Single and paired substitutions in a nanobody modelled against energy transducer TonB

The target is energy transducer TonB from an unclassified Acidocella, and the construct may be one domain of the protein: PSADQLGLFRQSMRDAVQAVANQVYPAAAQMAGQSGAAEVTFTYDNGQVTGIALSRSSGYPLLDQAALQAARIAHYPMPPQGFAGRVYSVTVEVIFRAAATSVDGD
The binder is a nanobody, numbered sequentially along the chain shown, and its starting sequence is: QVQLQESGGGLVQPGGSLTLSCAASGYTYSLKVTGWFRQAPGKENEGVAAIPKYDSFSTYADSVKGRFTISRDNAKDTVYLRMNSLKPEDTAIYYCASSKEYLPFNSDKWYWGQGTQVTVSS

The predicted pose of the binder on its target:
Amino acid sequence: PSADQLGLFRQSMRDAVQAVANQVYPAAAQMAGQSGAAEVTFTYDNGQVTGIALSRSSGYPLLDQAALQAARIAHYPMPPQGFAGRVYSVTVEVIFRAAATSVDGD
Amino acid sequence: QVQLQESGGGLVQPGGSLTLSCAASGYTYSLKVTGWFRQAPGKENEGVAAIPKYDSFSTYADSVKGRFTISRDNAKDTVYLRMNSLKPEDTAIYYCASSKEYLPFNSDKWYWGQGTQVTVSS
């Protein structure tokens, strides 16, 4: 596979993890103003993910645990044509940004 | 239906201490996490601290860590914020908020108190 195809594949896996990040963003972290990003590394083998580990801390234990959980529950794409039968080491950044709150003035 | 009522705000000198209370009433057993936000005039709402109901792990904003302590008395359905070493920058209306979920999908479903003013001034 070309470098462009590998880049798109890795981005699709990052997108899969990020799609669930808001579902795992703990209320306690949001209430304490904790936001940021963690890096998670895992092994990808034909749609299955193993060896999920934190490779760069966000600086907040709650966000780090949430990033690991996002990687566990994400819906990963199947390998594109030409990528089947290989094992990949994948690192993704998982971003937690505080949602806007509607309590201005209250 | 859950109601939150803050109390304990006031005027205090820099370096002073103050303890805020957030008393919950109504269907309180459903609450999972309670925390404090603050809003200074002309500034965005800012998270300060949080404590889960059934967990001793409390969490703080970097700007208050080491100075503020959040605690809970489950028998009274009350959460406290003890604020030490207060600075003029801590001046704000402090709001109690509580969630029925550890992982809220939408913060619009949080319960909010009406706020209590804290003023740190010479």
All structures here are computed models, and each change in binding is a structure prediction model's own scoring of its interface with that variant, not a laboratory measurement.

The first mutant carried P104N, in CDR3 of the binder. Binding after P104N was predicted to be stronger. In the starting design, P104 rested against A27, a small helical residue of the target. N104 instead formed a backbone-to-backbone hydrogen bond with target Y25, and its backbone also bonded to target Q30. Proline lacks the backbone N-H that asparagine has, so the gain may reflect a main chain better able to form hydrogen bonds here. P104N was carried forward, and the design containing it became the running best.

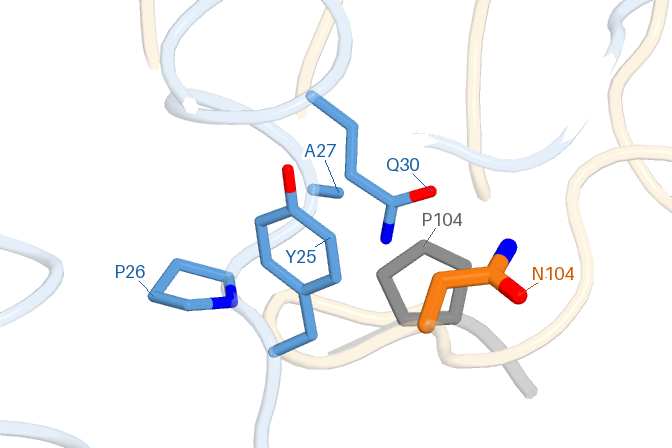
Close-up of P104N, with the old side chain in gray, the new one in orange and target residues Y25, P26, A27 and Q30 in blue. Each close-up shows one of several predicted models, with close polar atoms joined by dashes; a bond that most other predictions lack is treated as absent in the text.

The next mutant placed S98Y in the same loop. Binding to the target under S98Y was predicted to be severely impaired. S98 is a small residue that made only slight contact with M31, a long, nonpolar side chain on the target's helix. With tyrosine there, the model no longer settled on a reliable placement, so no new contacts can be read. The likeliest reason is size: a large aromatic ring was put where a very small side chain had sat close to the target. The substitution was not kept.

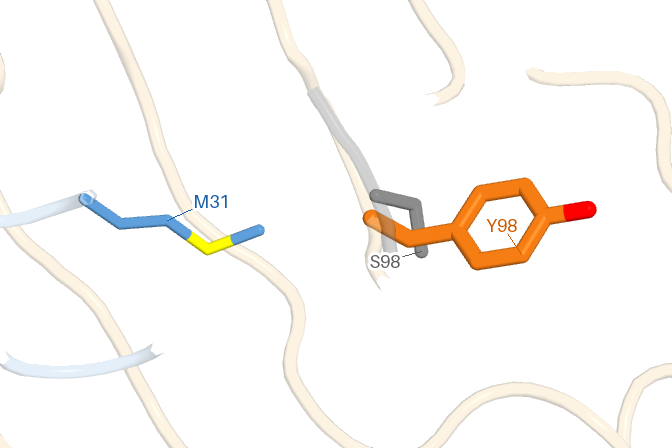
Close-up of S98Y beside target residue M31.

A double mutant then combined A50V in CDR2 with S99V in CDR3. Set against the running best, the A50V, S99V variant was expected to bind more weakly. A50 lay against target A28 and M31, while S99 lightly met A27 and M31. Neither valine had a dependable modelled position. Both substitutions add bulk to small side chains facing the same helical surface, which may have crowded it, but the pair alone cannot show which one did the harm. Both were dropped.

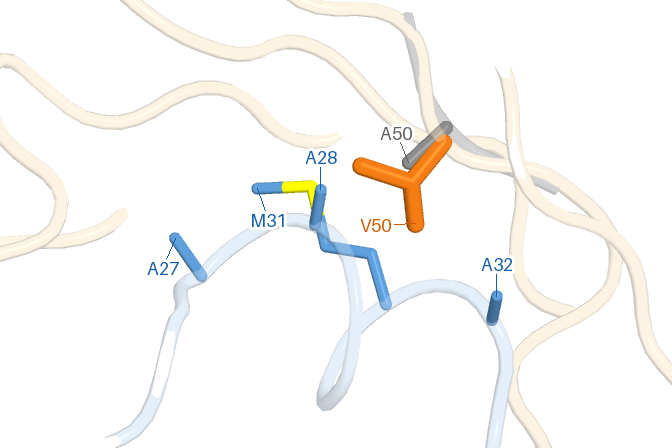
Close-up of A50V, with the variant laid onto the earlier design's pose, near target residues A27, A28, M31 and A32.

L103W, also in CDR3, exchanged one nonpolar side chain for a larger one. In summary, L103W was a computed setback. L103 had nestled against V24 and P26 of the target, a nonpolar patch that suits leucine. The tryptophan kept the nonpolar character, yet its placement could not be trusted, and whether it still reached V24 and P26 is unknown. The extra size of the indole ring is a plausible cause, since greasiness was not lost. L103 stayed.

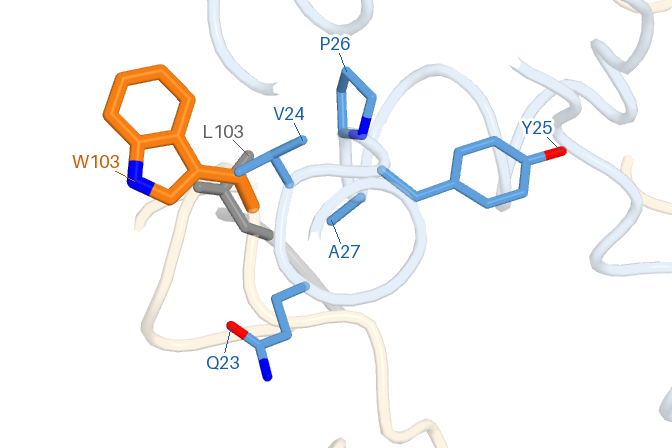
Close-up of L103W near target residues Q23, V24, Y25, P26 and A27.

The neighboring substitution, Y102L, removed an aromatic ring and its hydroxyl. Judged against the running best, the Y102L variant's hold on the target was predicted to be neither firmer nor looser. Y102 met the target through a backbone-to-backbone hydrogen bond with A27, and L102 made the same bond. Elsewhere, the binder's Y95 lost its contact with target V103, without a visible penalty. Because the bond at 102 belongs to the main chain, the identity of the side chain probably matters little here. With no gain to justify it, Y102L was not carried forward.

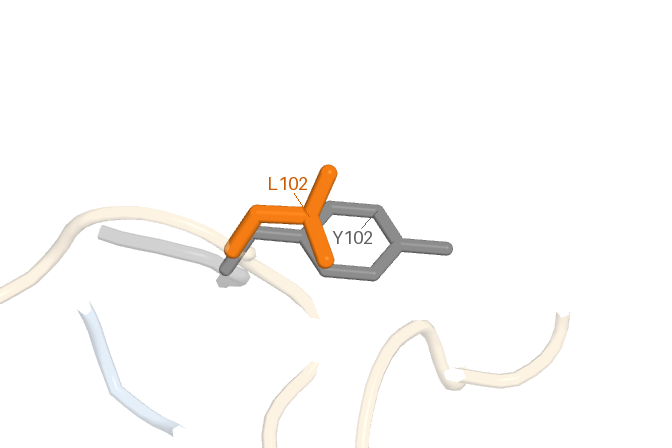
Close-up of Y102L, where no target residue is close enough to be drawn.

S99F returned to a CDR3 position already altered once as part of a pair. The S99F variant of the binder was predicted to lose a great deal of affinity. S99 made light contact with target A27 and M31, and the phenylalanine gave no trustworthy pose in its place. Although an aromatic ring can pair well with nonpolar residues such as these, this one was probably too large for a site occupied by serine. The running best was unchanged.

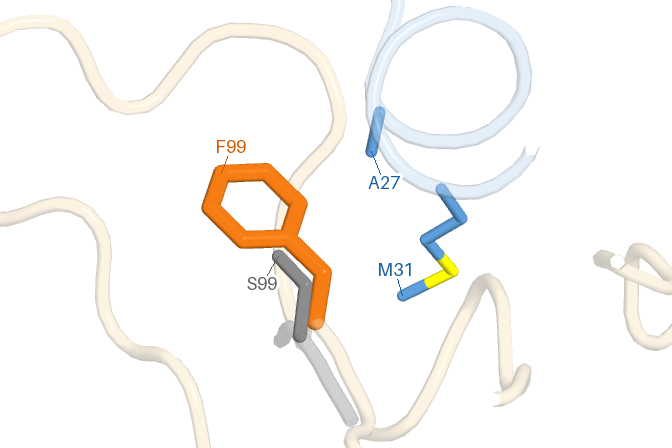
Close-up of S99F near target residues A27 and M31.

A97F tested the start of the same CDR3 stretch. Binding after A97F was predicted to be much weaker. A97 only just met target M31, and the model gave no reliable position for the phenylalanine that replaced it. The side chain was nonpolar before and after, so polarity is an unlikely culprit; the bulk of the ring is a better candidate. A97 was retained.

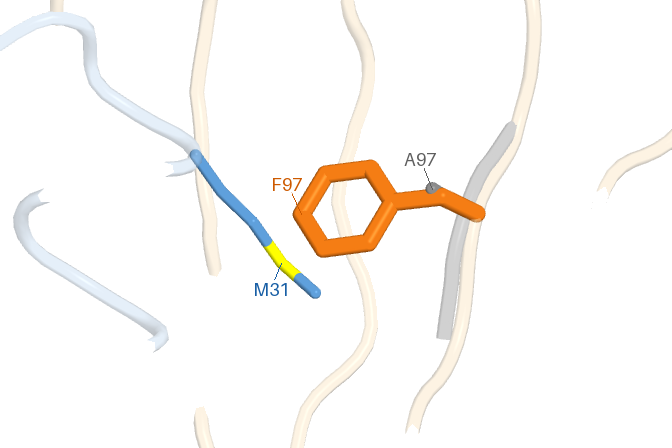
Close-up of A97F, with the variant laid onto the earlier design's pose, near target residue M31.

Another double mutant joined G35T, in CDR1, to the Y102L substitution seen before. Binding to the target under G35T and Y102L was predicted to be severely impaired. G35 had touched target M31 lightly, and Y102 had held A27 through its backbone; neither new residue could be placed with confidence. Y102L alone had been neutral in this same background, so the loss points to G35T, either by itself or in combination. Glycine has no side chain, and even threonine's modest one may have taken up space needed at the interface. Neither substitution was kept.

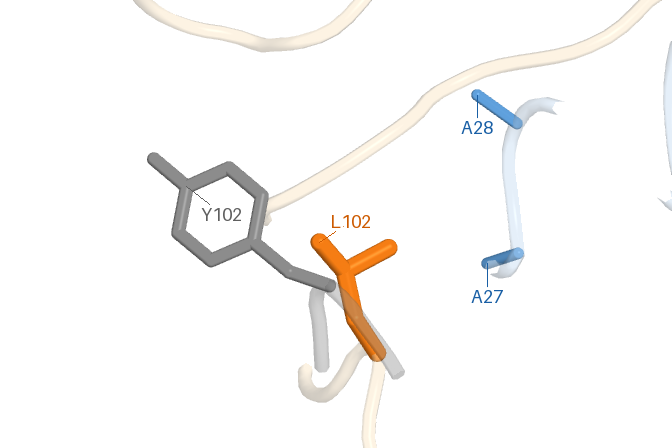
Close-up of Y102L from the double mutant, with the variant laid onto the earlier design's pose, near target residues A27 and A28.

S99N offered a polar alternative at position 99. Compared with the running best, the S99N variant was expected to bind far more weakly. The serine's light contacts with target A27 and M31 gave way to an asparagine whose position was not dependable. Asparagine is larger than serine and brings an amide group toward two nonpolar residues, and either feature could be unfavorable. The polar side chain thus fared no better here than the aromatic one had, and S99 remained in place.

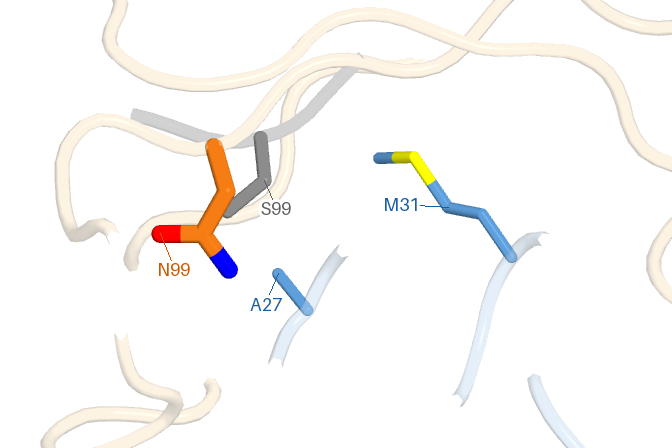
Close-up of S99N near target residues A27 and M31.

F105T replaced a large CDR3 aromatic with a small, partly polar residue. In summary, F105T was a large predicted improvement. In the running best, F105 had leaned on target N22 and Q23, two polar residues. T105 sat against A27 instead, and its backbone formed a hydrogen bond to Q30. In CDR2, F57 gained contact with L62, while T59 gained contact with A28 and a hydrogen bond to Q34. One bond was given up, the backbone pairing of N104 with Y25. A ring facing polar side chains is not an ideal match, and the smaller threonine may have let the binder settle more closely. F105T was carried forward into a new running best.

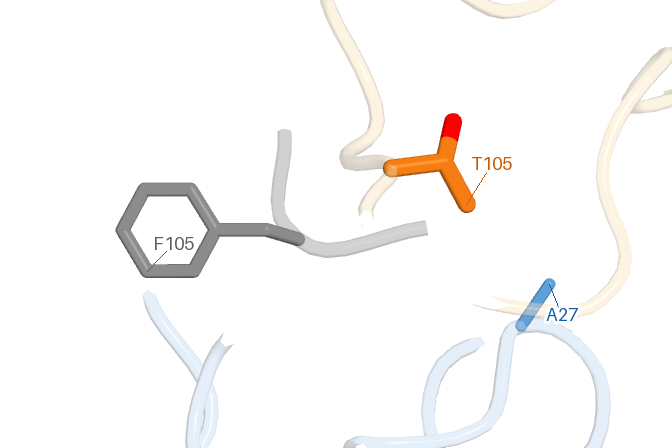
Close-up of F105T, with the old binder laid onto the new pose, near target residue A27.

The next mutant altered two adjacent CDR2 residues, S58P and T59H. Judged against the running best, the S58P, T59H variant's hold on the target was predicted to be firmer. Position 58 had no steady contact with the target before or after. T59 had touched A28, A32 and L62 and bonded to Q34, whereas H59 kept only L62, and F57 lost its own contact with L62. The modelled contacts became fewer, so they do not explain the gain, and the two substitutions cannot be credited separately. Both were carried forward together, making this the running best.

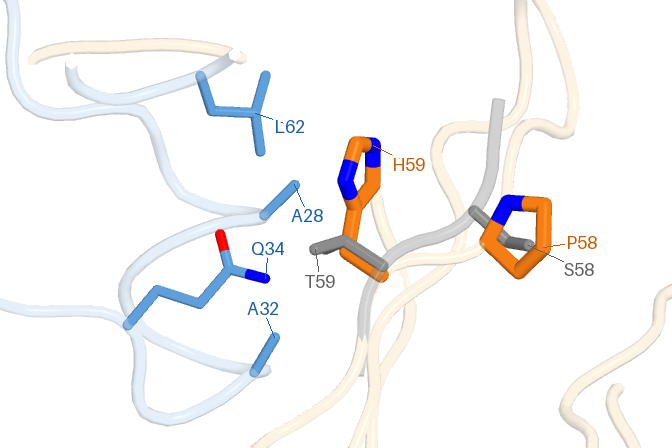
Close-up of T59H and S58P near target residues A28, A32, Q34 and L62.

A50E put a charged residue at the CDR2 position where valine had been tried as part of a pair. The A50E variant of the binder was predicted to lose a great deal of affinity. A50 lay against A28 and M31 of the target, both nonpolar, and the glutamate had no reliable placement. A negative charge at a spot lined by such residues would be costly to bury, which probably accounts for much of the loss. A50 was kept.

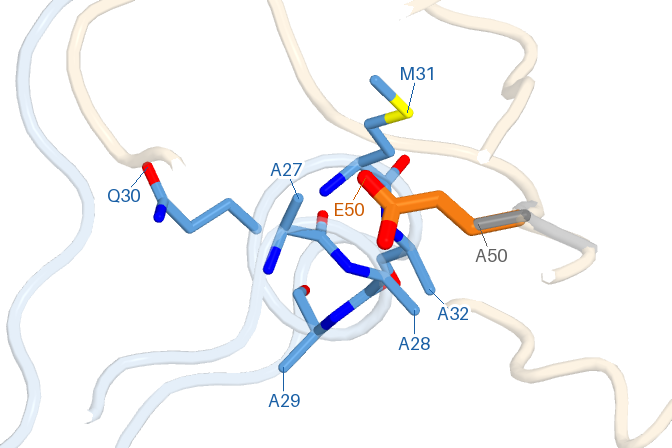
Close-up of A50E, with the variant laid onto the earlier design's pose, near target residues including A27, A28, M31 and A32.

S98G took position 98 in the opposite direction from tyrosine, down to no side chain at all. Binding after S98G was predicted to be about the same. G98 kept the slight contact with target M31 that S98 had made. The serine's hydroxyl therefore seems to contribute little, which fits a position where staying small matters more than any particular group. The substitution was not carried forward.

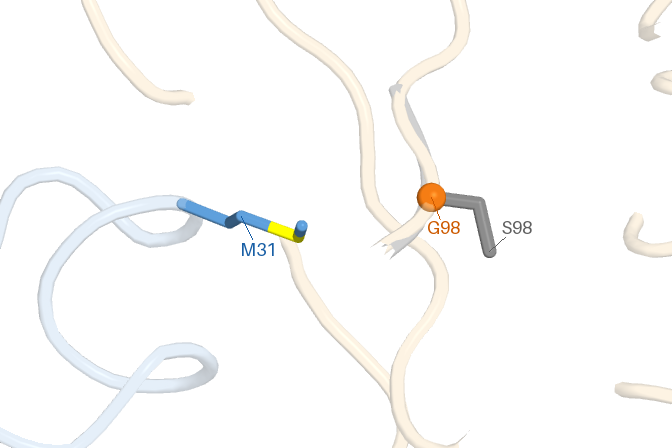
Close-up of S98G near target residue M31.

S99Y brought another aromatic to position 99, now in the improved background. Binding to the target under S99Y was predicted to be impaired. This time the new side chain could be placed, and Y99 made fuller contact with A27 than the serine had. Other contacts disappeared: V33 with A27, N45 with T101, and the backbone bond between Y102 and A27. The large ring may have claimed its place on A27 at the expense of its neighbors. S99 stayed.

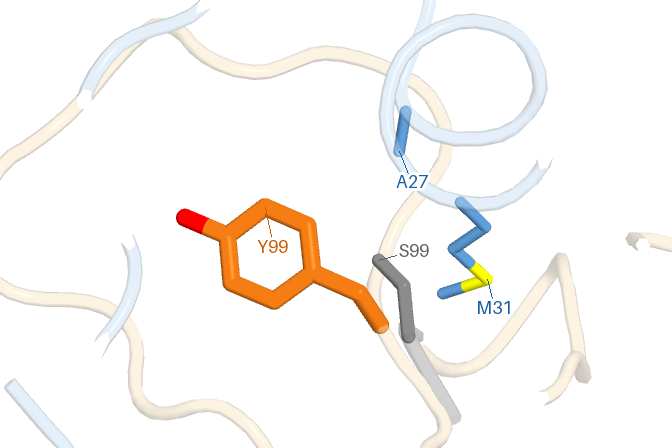
Close-up of S99Y near target residues A27 and M31.

S99Y then reappeared alongside H59V in a double mutant. Relative to the running best, the H59V, S99Y variant was expected to bind far more weakly. V59 touched A32, Q34 and L62 of the target, more than H59 had, and N104 regained its backbone bond with Y25 and added a hydrogen bond to Q30. Against that, V33 and T105 both lost A27, N104 lost Q23, and Y99 met A27 and M31 only lightly. S99Y alone had been a smaller setback, so H59V may have added to the damage, though it was not tested alone. Both were discarded.

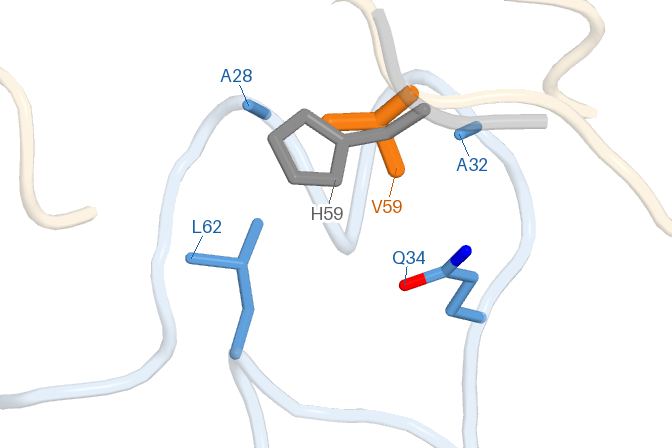
Close-up of H59V near target residues A28, A32, Q34 and L62.

A97L revisited position 97 with a flexible nonpolar side chain. In summary, A97L was a neutral change by prediction. L97 made firmer contact with target M31 than the alanine had, and the backbone of N104 gained a hydrogen bond to Q30. In exchange, N104 lost Q23, and T105 lost both A27 and its backbone bond to Q30. These gains and losses may simply have offset each other. Leucine is smaller than phenylalanine, which may be why it was tolerated here. A97 was retained.

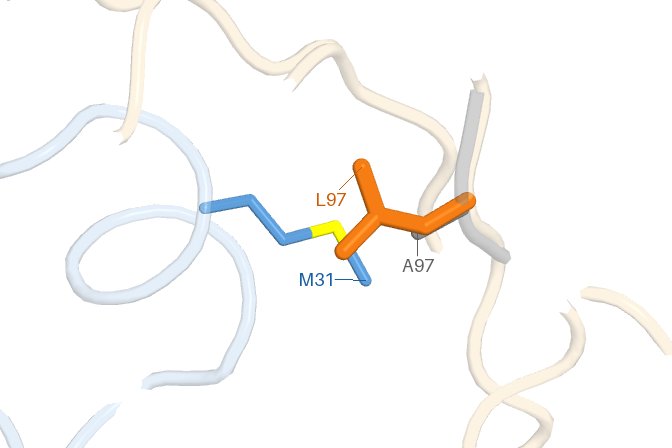
Close-up of A97L near target residue M31.

A50T tried a smaller polar residue at position 50. Judged against the running best, the A50T variant's hold on the target was predicted to be much looser. The alanine's contacts with A28 and M31 could not be followed, because the threonine had no dependable pose. Threonine carries no charge, so charge cannot be the only problem at this site; added size or polarity beside nonpolar residues may be enough. A50 was kept again.

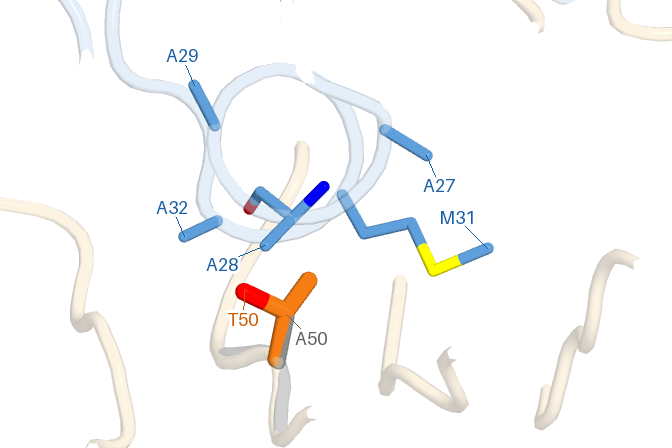
Close-up of A50T, with the variant laid onto the earlier design's pose, near target residues A27, A28, A29, M31 and A32.

G35M placed a long nonpolar side chain in CDR1. The G35M variant of the binder was predicted to lose a great deal of affinity. G35 had only grazed target M31, and the methionine yielded no reliable placement. A nonpolar side chain might have been expected to suit M31, so the problem is more likely its length at a position that had none. G35 stayed.

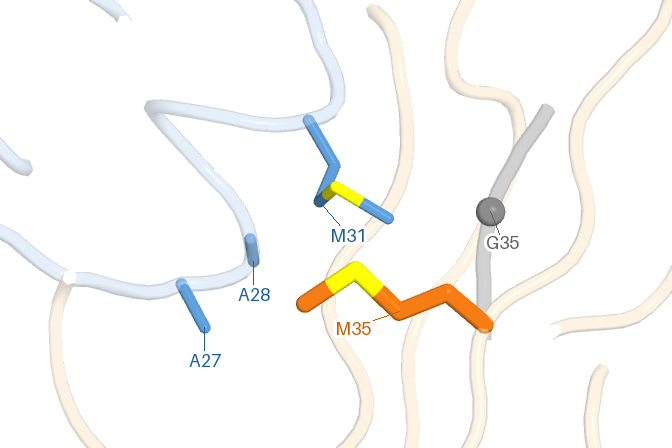
Close-up of G35M near target residues A27, A28 and M31.

The overall best design was therefore the one carrying P104N, F105T, S58P and T59H. Its predicted binding was far stronger than that of the starting nanobody, although confidence in the modelled interface was only moderate. Its sequence is: QVQLQESGGGLVQPGGSLTLSCAASGYTYSLKVTGWFRQAPGKENEGVAAIPKYDSFPHYADSVKGRFTISRDNAKDTVYLRMNSLKPEDTAIYYCASSKEYLNTNSDKWYWGQGTQVTVSS

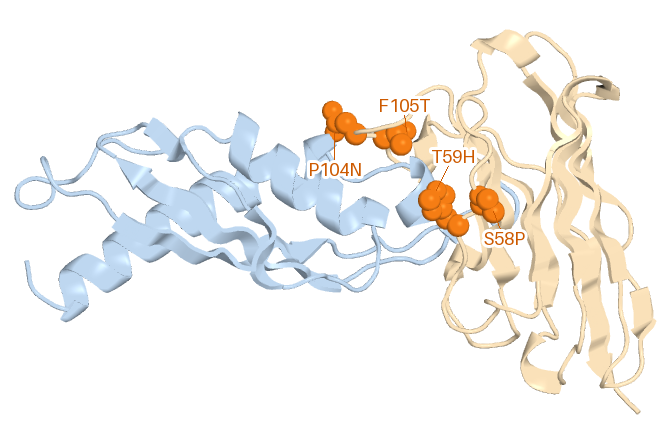
The whole final complex, with the target in pale blue, the binder in pale orange and the side chains that differ from the start as orange spheres.

Taken together, the predictions favor a binder that lies closely against the target's helical surface around A27, A28 and M31. Small residues suit the binder positions nearest that surface. At 50, alanine was preferred: glutamate and threonine were each strongly unfavorable, and valine was tried only in a losing pair. At 35, glycine was preferred, clearly over methionine and probably over threonine. At 99, serine outperformed phenylalanine, asparagine and tyrosine. Position 98 accepted glycine but not tyrosine, and 97 accepted leucine but not phenylalanine.

Further along CDR3, a nonpolar side chain of moderate size is favored at 103, where leucine meets V24 and P26 and tryptophan did worse. Position 102 appears to work through its backbone, leaving some freedom in the side chain. Asparagine at 104 and threonine at 105 were each favored over the proline and phenylalanine they replaced. In CDR2, proline at 58 with histidine at 59 was favored as a pair, for reasons the contacts leave open.

Several positions were never varied, so their importance is inferred from the final model alone. There, F37 and W110 supply nonpolar and aromatic contact with M31, N45 bonds to the backbone of T101, D62 bonds to Y60, and the backbones of V48, Y60 and A61 bond to M31, Q34 and A32. The predictions favor keeping these while avoiding bulky aromatics at 97, 98 and 99, charge at 50, and added side chains at 35.